# A nanobody against the active-site face of glutaredoxin

The nanobody covers the face of glutaredoxin that carries its Cys-Pro-Tyr-Cys active-site motif, a surface formed by the start of a helix and several neighbouring loops. All structures here are computed, and so is every verdict on whether a change strengthens, weakens or preserves binding.

Target sequence: MVKVNMYCTAVCPYCQMAEALLRQKGVQEIVKIRVDLEPALRAEMVRRTGRRTVPQIFIGDTHVGGYDELAALNRSGKLEALLAGGG

Starting nanobody (VHH, 118 residues): EVQLVESGGGLVQPGGSLRLSCTASGMSSDHYAIGWYRQAPGNQRELAATIANNGNTYYADSVKGRFTISRDKNTVYLQMNSLKPEDTAVYYCHLEEFLEGGYSEEYWGQGTQVTVSS

Folding the sequences together gives this model.
Amino acid sequence: MVKVNMYCTAVCPYCQMAEALLRQKGVQEIVKIRVDLEPALRAEMVRRTGRRTVPQIFIGDTHVGGYDELAALNRSGKLEALLAGGG
Amino acid sequence: EVQLVESGGGLVQPGGSLRLSCTASGMSSDHYAIGWYRQAPGNQRELAATIANNGNTYYADSVKGRFTISRDKNTVYLQMNSLKPEDTAVYYCHLEEFLEGGYSEEYWGQGTQVTVSS
């Protein structure tokens, strides 16, 4: 499976829902980038995505977006292919 | 516009207690988390504790067992027990607002000084 990175905060429910969905699809390691622990990480997220909001989810080099975008990929059946496609 | 009103800081002896409060208003949604970051002189700001309205909590390892965060509607309290000189910092109320589209944004209070000294 490709590497999954997620910019997130400790108690954001959308971050928790995104993590749960990814784990249901067999993702074992999610690199969580805690923007609530370091200001520089939120600045990095903004540089990388143009967005100040969390979650921001990357599957390999593909910026998926937040939870709603991840869930839409799942409903359309495209999430599994994306998780496999970098592999 | 989101506004955060903080209170409860001050000077206390080691081993003492303080209770911080933060009341939030102006949110565009009913879903948010309120908590505190702290910043000691010469250090980066660190998240100490936060609580979401769904009951999820987070505590930094350095405060677990000594600090308790609780919520009453849009007011959040941080009970700080067994205070140590290392807890000396400016404590900033912080709000994470959970928005439609599956994302969140953050807002900050003005900060209140907590000093733990003999």
């Amino acid at each position: 499976m490709v590497k999954v990175n997620m910019y997130c905060t400790a108690v954001c429910p959308y971050c928790q829902m995104a993590e749960a969905l990814l784990r249901q699809k067999g993702v074992q390691e999610i690199v969580k980038i805690r923007v609530d622990l370091e200001p520089a990480l939120r600045a990095e997220m903004v540089r990388r995505t143009g967005r100040r909001t969390v979650p921001q989810i990357f599957i390999g080099d593909t910026h998926v977006g937040g939870y709603d975008e991840l869930a839409a990929l799942n409903r359309s059946g495209k999430l599994e292919a994306l998780l496999a496609g970098g592999g | 516009e989101v506004q955060l009103v903080e209170s409860g800081g001050g000077l206390v002896q080691p081993g003492g207690s303080l209770r911080l409060s933060c009341t939030a208003s102006g949110m565009s949604s009913d879903h948010y988390a309120i908590g505190w970051y702290r910043q000691a002189p010469g250090n980066q700001r660190e998240l100490a504790a936060t609580i979401a309205n769904n009951g999820n909590t987070y505590y930094a390892d350095s405060v677990k067992g000594r600090f308790t965060i609780s919520r009453d509607k849009n007011t959040v309290y941080l009970q700080m027990n067994s205070l140590k000189p290392e807890d000396t910092a400016v404590y900033y109320c912080h709000l994470e607002e959970f928005l439609e589209g599956g994302y969140s944004e953050e807002y900050w209070g003005q900060g209140t000084q907590v000093t733990v000294s003999s």

Numbering is sequential along each chain and follows no antibody scheme. Mutations are always in the binder, and each mutant is built on and compared with the best design so far.

At the start, the binder's CDR2 rests on target A10 and V11, and its framework meets target D36. In CDR3, E96 hydrogen-bonds to target T9, S104 pairs backbone to backbone with target V54, and E106 forms a salt bridge with target R42.

## CDR3 along the active site

With T50S+T57K+G101P+Y103L, the binder is predicted to bind far less avidly. In the starting design, T50 and T57 lie by target V11, G101 grazes target D68, and Y103 rests on target T53. The mutant cannot be placed reliably. Proline may restrict the loop, but no mutation is tested separately.

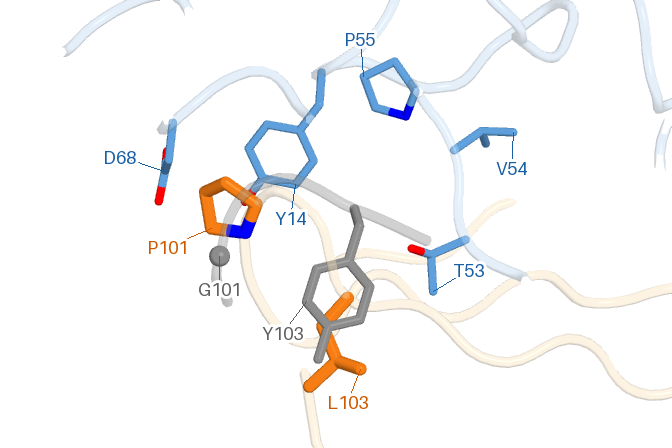
Y103L and G101P overlaid on the earlier pose near target T53, V54 and D68, with old side chains gray, new ones orange and target residues blue. Each close-up shows one of several predicted models, with close polar atoms joined by dashes; only those that persist from model to model count as bonds in the text.

For F98L+G101R, predicted affinity goes up. F98 lay against target C12 and P13, whereas leucine covers P13 and Y14, a suitable surface for a nonpolar side chain. R101 adds a salt bridge to target E69, and framework Q44 reaches target L37, while binder L47 and A52 lose contacts. Either mutation could be responsible, and both carry forward.

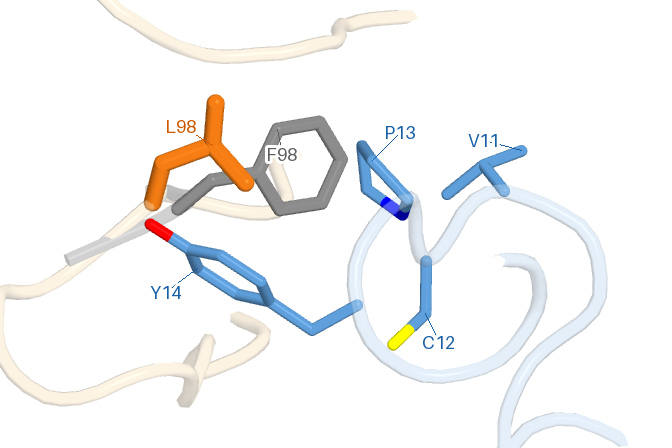
F98L beside target C12, P13 and Y14.

In the L98F+Y103R+S104H mutant, modelled recognition is much poorer, with no dependable pose. It returns phenylalanine to the P13 site and enlarges the residue paired with target V54. It also replaces Y103, which in the best design so far hydrogen-bonds to target R51, G66 and E69. Their separate effects are unknown.

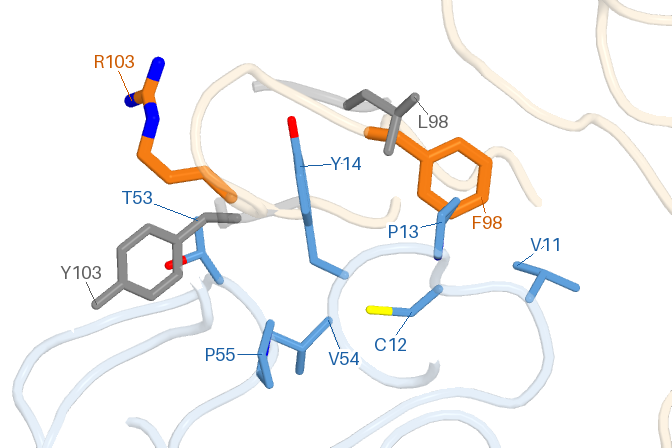
Y103R and L98F superimposed on the earlier pose near target P13, Y14 and T53.

L99N+R101E is expected to weaken binding greatly. L99 made a backbone hydrogen bond to target Y14, and R101 paired with target E69. The mutant has no trustworthy placement. Glutamate could be repelled by target D68 and E69, though L99N may also contribute.

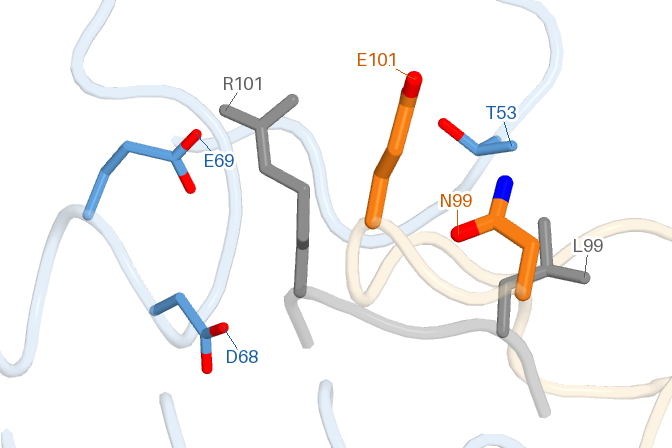
R101E and L99N laid onto the earlier pose near target T53, D68 and E69.

With L99W alone, predicted affinity drops sharply and the complex becomes uncertain. Leucine's hydrogen bond to target Y14 uses the backbone, which tryptophan also has, so the bulky ring may instead disturb how the loop sits.

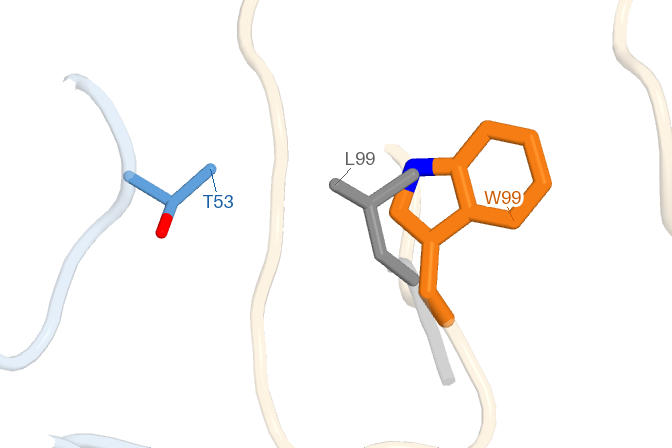
L99W near target T53.

## CDR3 between the target's loops

In the Y103G mutant, computed recognition improves. Tyrosine had its hydrogen bonds and lay across target T53, P55, G65, G66 and E69, while glycine only brushes target Y14, V54 and P55. Binder E106 gains contact with target T9 and D36. A small, flexible residue may let CDR3 settle better, which the lost contacts alone would not suggest. Y103G is kept.

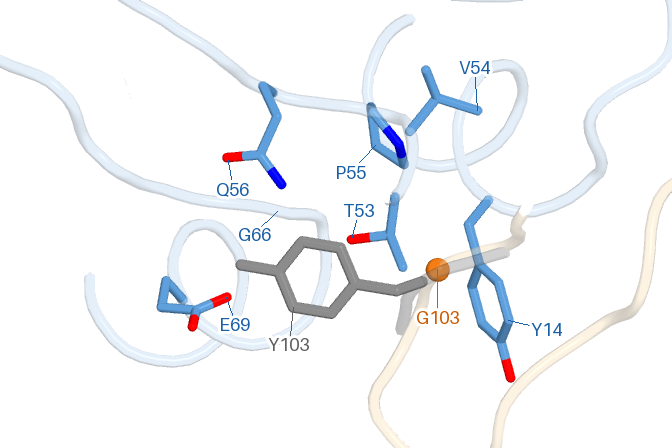
Y103G among target Y14, T53, V54, P55 and E69.

With E96R+G103D, the binder is expected to bind far more weakly, and its position is unresolved. E96 hydrogen-bonded to target T9 and lay against C12. Arginine is longer and cannot accept that bond through its side chain, while aspartate adds charge and size at 103. Either could unsettle the loop.

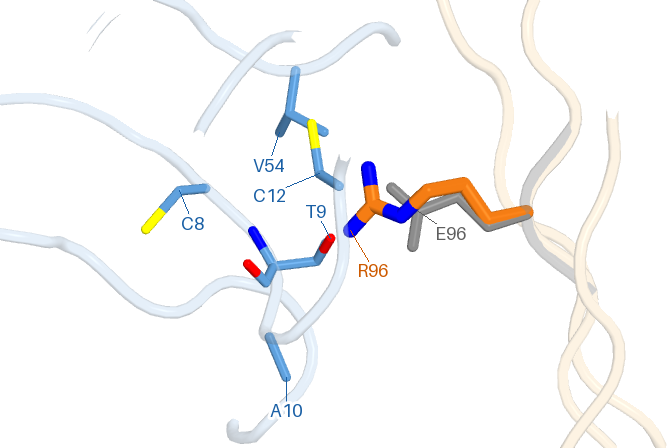
E96R overlaid on the earlier pose near target T9, C12 and V54.

For L99R+E106P, predicted affinity falls. R99 rests on target T53, which leucine only skimmed. P106 still touches target R42 but gives up glutamate's salt bridge and its contacts with target T9 and D36, losses that may outweigh the gain.

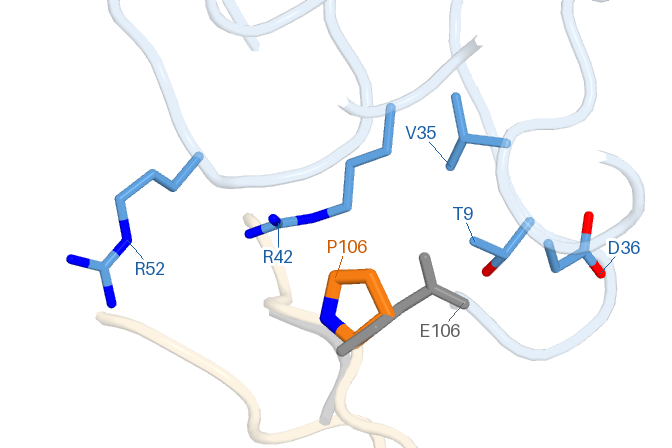
E106P beside target T9, D36 and R42.

In T50G+L98V+L99F+G102A, modelled recognition is far poorer, and no reliable complex emerges. The side chains that met target V11 (binder T50) and target P13 and Y14 (binder L98) both shrink. Positions 99 and 102, both close to target Y14, grow. Lost packing and crowding are each plausible.

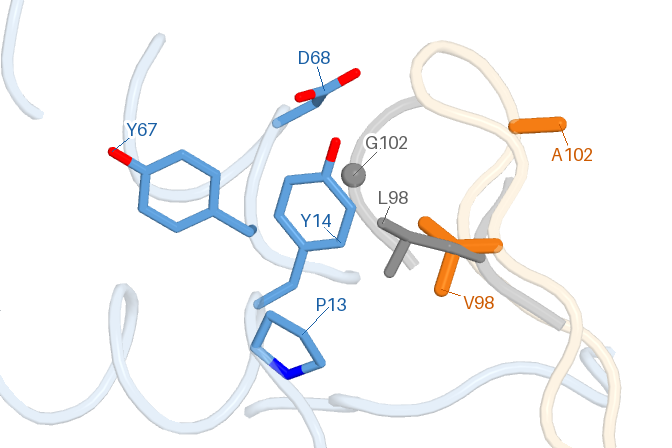
G102A and L98V superimposed on the earlier pose near target P13, Y14, Y67 and D68.

With R101Y+G102Y+S104W+E106W, the binder is predicted to lose much of its affinity. R101 and G102 only grazed the target, but S104 paired with target V54 and E106 with target R42. The mutant cannot be positioned with confidence, perhaps because four aromatic rings overfill the space.

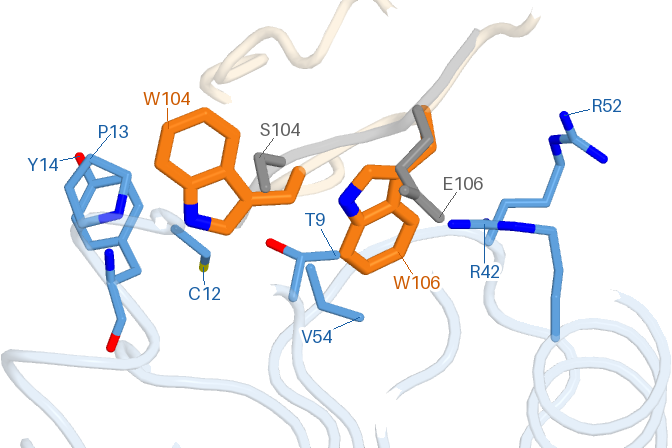
S104W and E106W laid onto the earlier pose near target T9, R42 and V54.

For L99D alone, computed affinity goes down. Leucine and aspartate both make only glancing contact with target Y14 and T53, so the contacts do not explain the result.

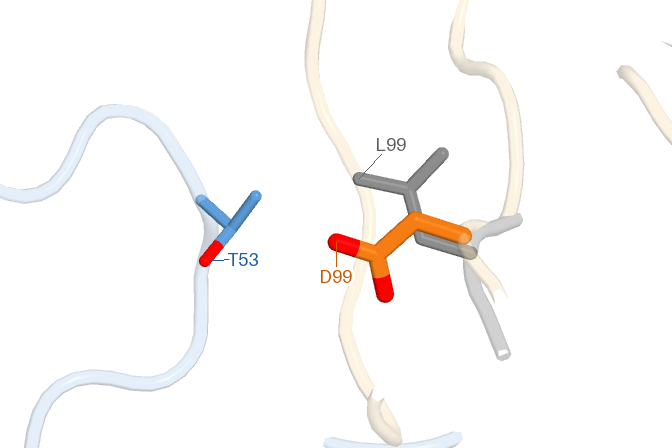
L99D near target T53.

## CDR2 and CDR3 around target V11 and Y14

In N56K+E100S+S104A, predicted recognition is better. Position 56 stays clear of the target, and A104 keeps the backbone pairing with target V54, so serine's hydroxyl appears dispensable. E100S removes a negative charge near target D68, possibly easing repulsion. Binder E96 gains a hydrogen bond to the backbone of target C12, and L99 regains its bond to target Y14, although E106 loses its salt bridge. All three mutations carry forward, with the credit undivided.

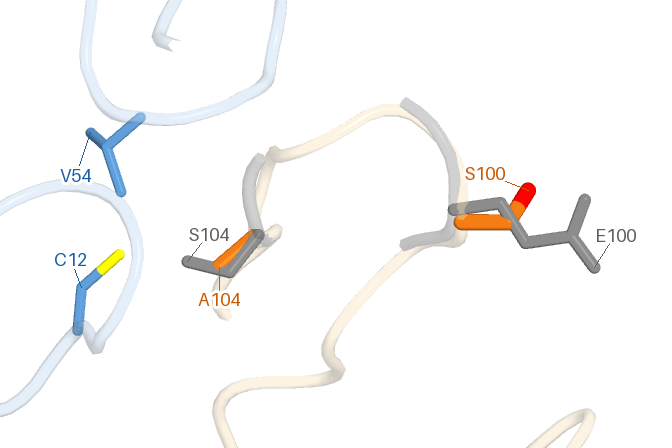
The S104A and E100S mutations, with target C12 and V54.

With E96K+L99V, the binder is expected to bind far less avidly, and the model finds no settled pose. E96 hydrogen-bonded to target T9 and C12, and L99 to target Y14. Like arginine, lysine is a poor substitute for an acceptor at 96, but the branched valine could also matter.

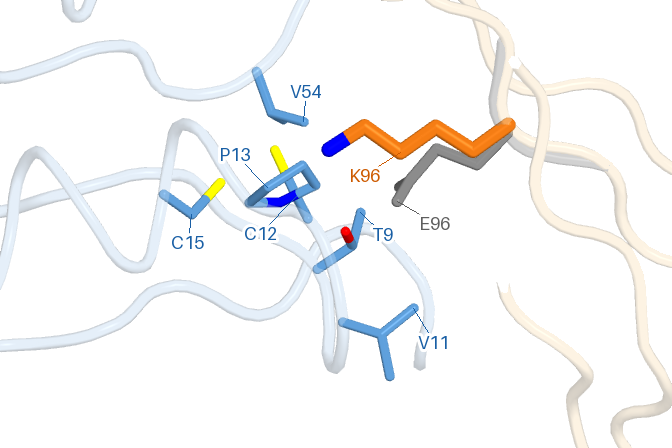
E96K overlaid on the earlier pose near target T9, V11, C12 and P13.

For D30S+A52L+T57I+L99D, predicted affinity rises. L52 reaches the nonpolar target V11, where alanine had no stable contact, and framework R45 gains a backbone pairing with target L37. D99 keeps the backbone bond to target Y14, while positions 30 and 57 stay off the interface. Since L99D alone was unfavorable in an earlier background, A52L is a plausible but unproven source of the gain. All four are kept.

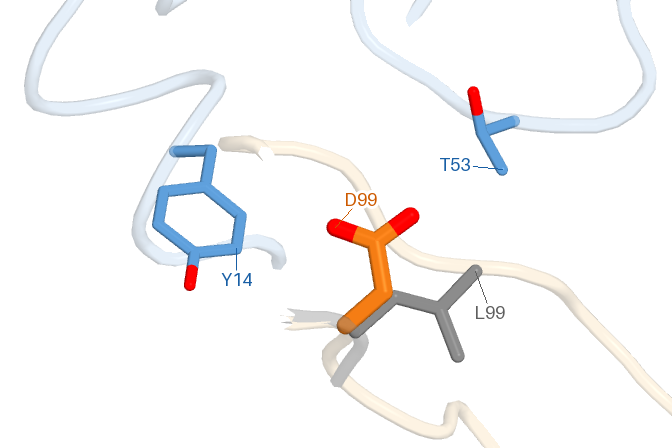
L99D beside target Y14 and T53.

In H31I+Y32N+L52Y+E96M, modelled recognition is much poorer. Y52 still covers target V11 and adds a hydrogen bond to its backbone. M96 spreads over target V11, C12 and P13 but loses glutamate's bond to T9, which binder E106 now contacts through a hydrogen bond. The pairing of R45 with target L37 disappears. Positions 31 and 32 remain away from the target, though they could affect loop shape.

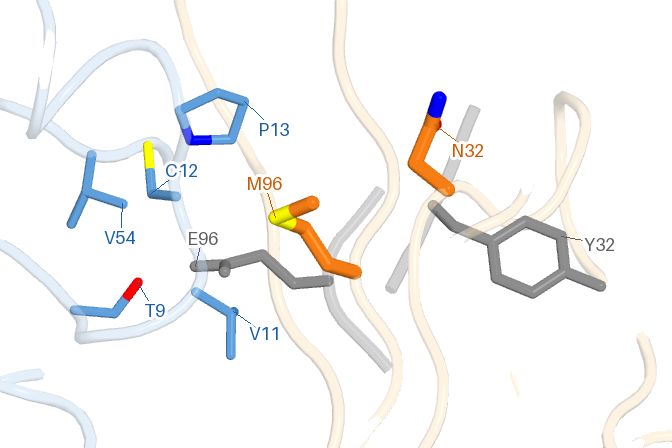
The E96M and Y32N mutations, with target T9, V11, C12 and P13.

## CDR3 near target T9 and P13

With E106R, the binder is predicted to bind far more weakly and cannot be placed reliably. Glutamate lay against target T9 and D36. Its salt bridge was already gone, so the likelier problem is a longer, positive side chain close to target R42.

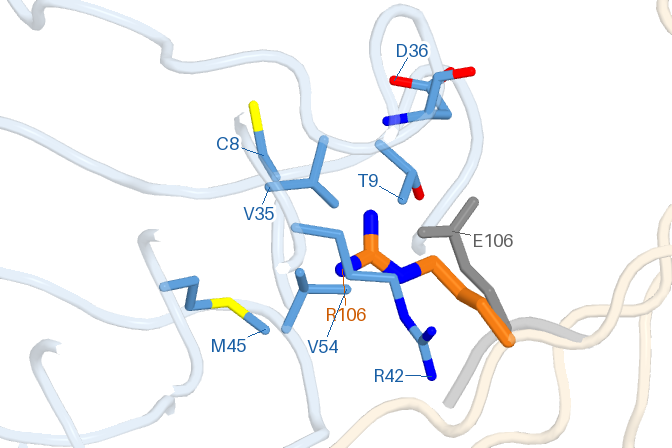
E106R superimposed on the earlier pose near target T9, D36 and R42.

For L98W+G102N, computed affinity decreases. Tryptophan keeps contact with target P13 but loses Y14, while N102 makes a backbone hydrogen bond to target T53. The backbone bond to target Y14 passes from binder D99 to S100, and L52 leaves target V11. This suggests that the larger residues shift the fit.

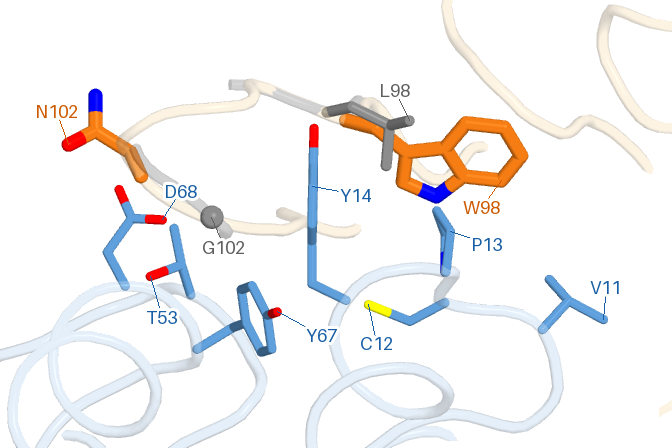
L98W and G102N near target P13, Y14 and T53.

In the E96M mutant, predicted recognition is poorer. Methionine still touches target C12, but the hydrogen bond to target T9 is lost, as is the pairing of R45 with target L37. This single mutation suggests that nonpolar packing cannot replace the carboxylate here.

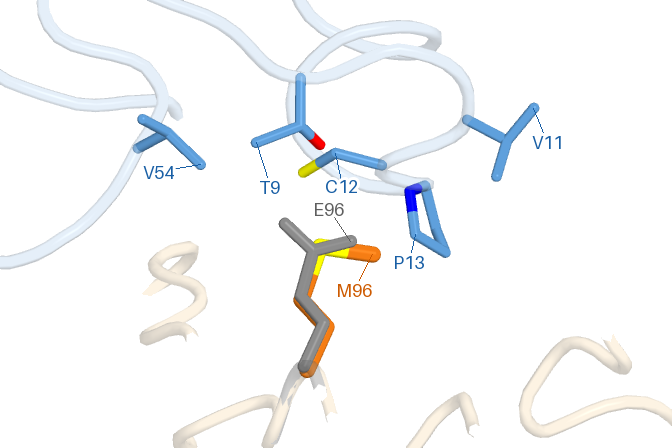
E96M beside target T9, V11 and C12.

## The whole interface

The best design overall carries D30S+A52L+N56K+T57I+F98L+L99D+E100S+G101R+Y103G+S104A. It is predicted to bind far better than the starting design, and its interface is modelled with confidence.

Final sequence: EVQLVESGGGLVQPGGSLRLSCTASGMSSSHYAIGWYRQAPGNQRELAATILNNGKIYYADSVKGRFTISRDKNTVYLQMNSLKPEDTAVYYCHLEELDSRGGAEEYWGQGTQVTVSS

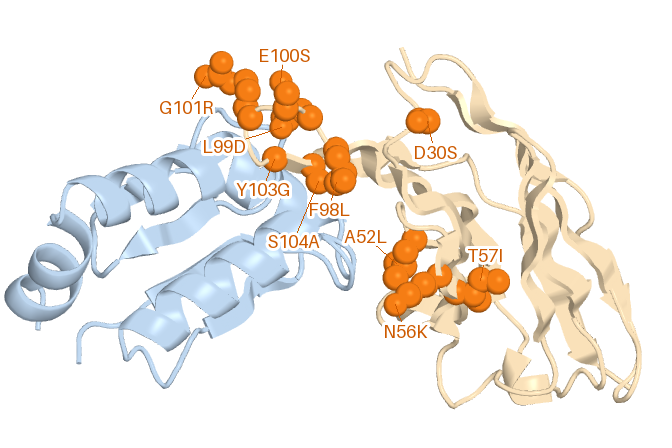
The final complex, with the target pale blue, the binder pale orange and side chains that differ from the start shown as orange spheres.

## What this target wants from a binder

The predictions favor glutamate at binder position 96, hydrogen-bonded to target T9, and glutamate at 106, against target T9 and D36. They favor medium-sized nonpolar side chains on the active-site surface, with L52 on target V11 and L98 on target P13 and Y14, although neither leucine was introduced alone.

Backbone hydrogen bonds join binder 99 to target Y14 and binder 104 to target V54. The favored designs keep positions 102 to 104 small, with the clearest evidence for glycine at 103. Binder E105 forms a salt bridge with target R52, while framework Y37, Q44, R45 and W108 hold the target's D36 to E38 stretch. These positions were not varied.

The predictions argue against methionine at 96, tryptophan at 99 and arginine at 106, each tested alone. On evidence from combined mutations only, they also discourage positive charge at 96, glutamate at 101 and clusters of large aromatic residues in CDR3.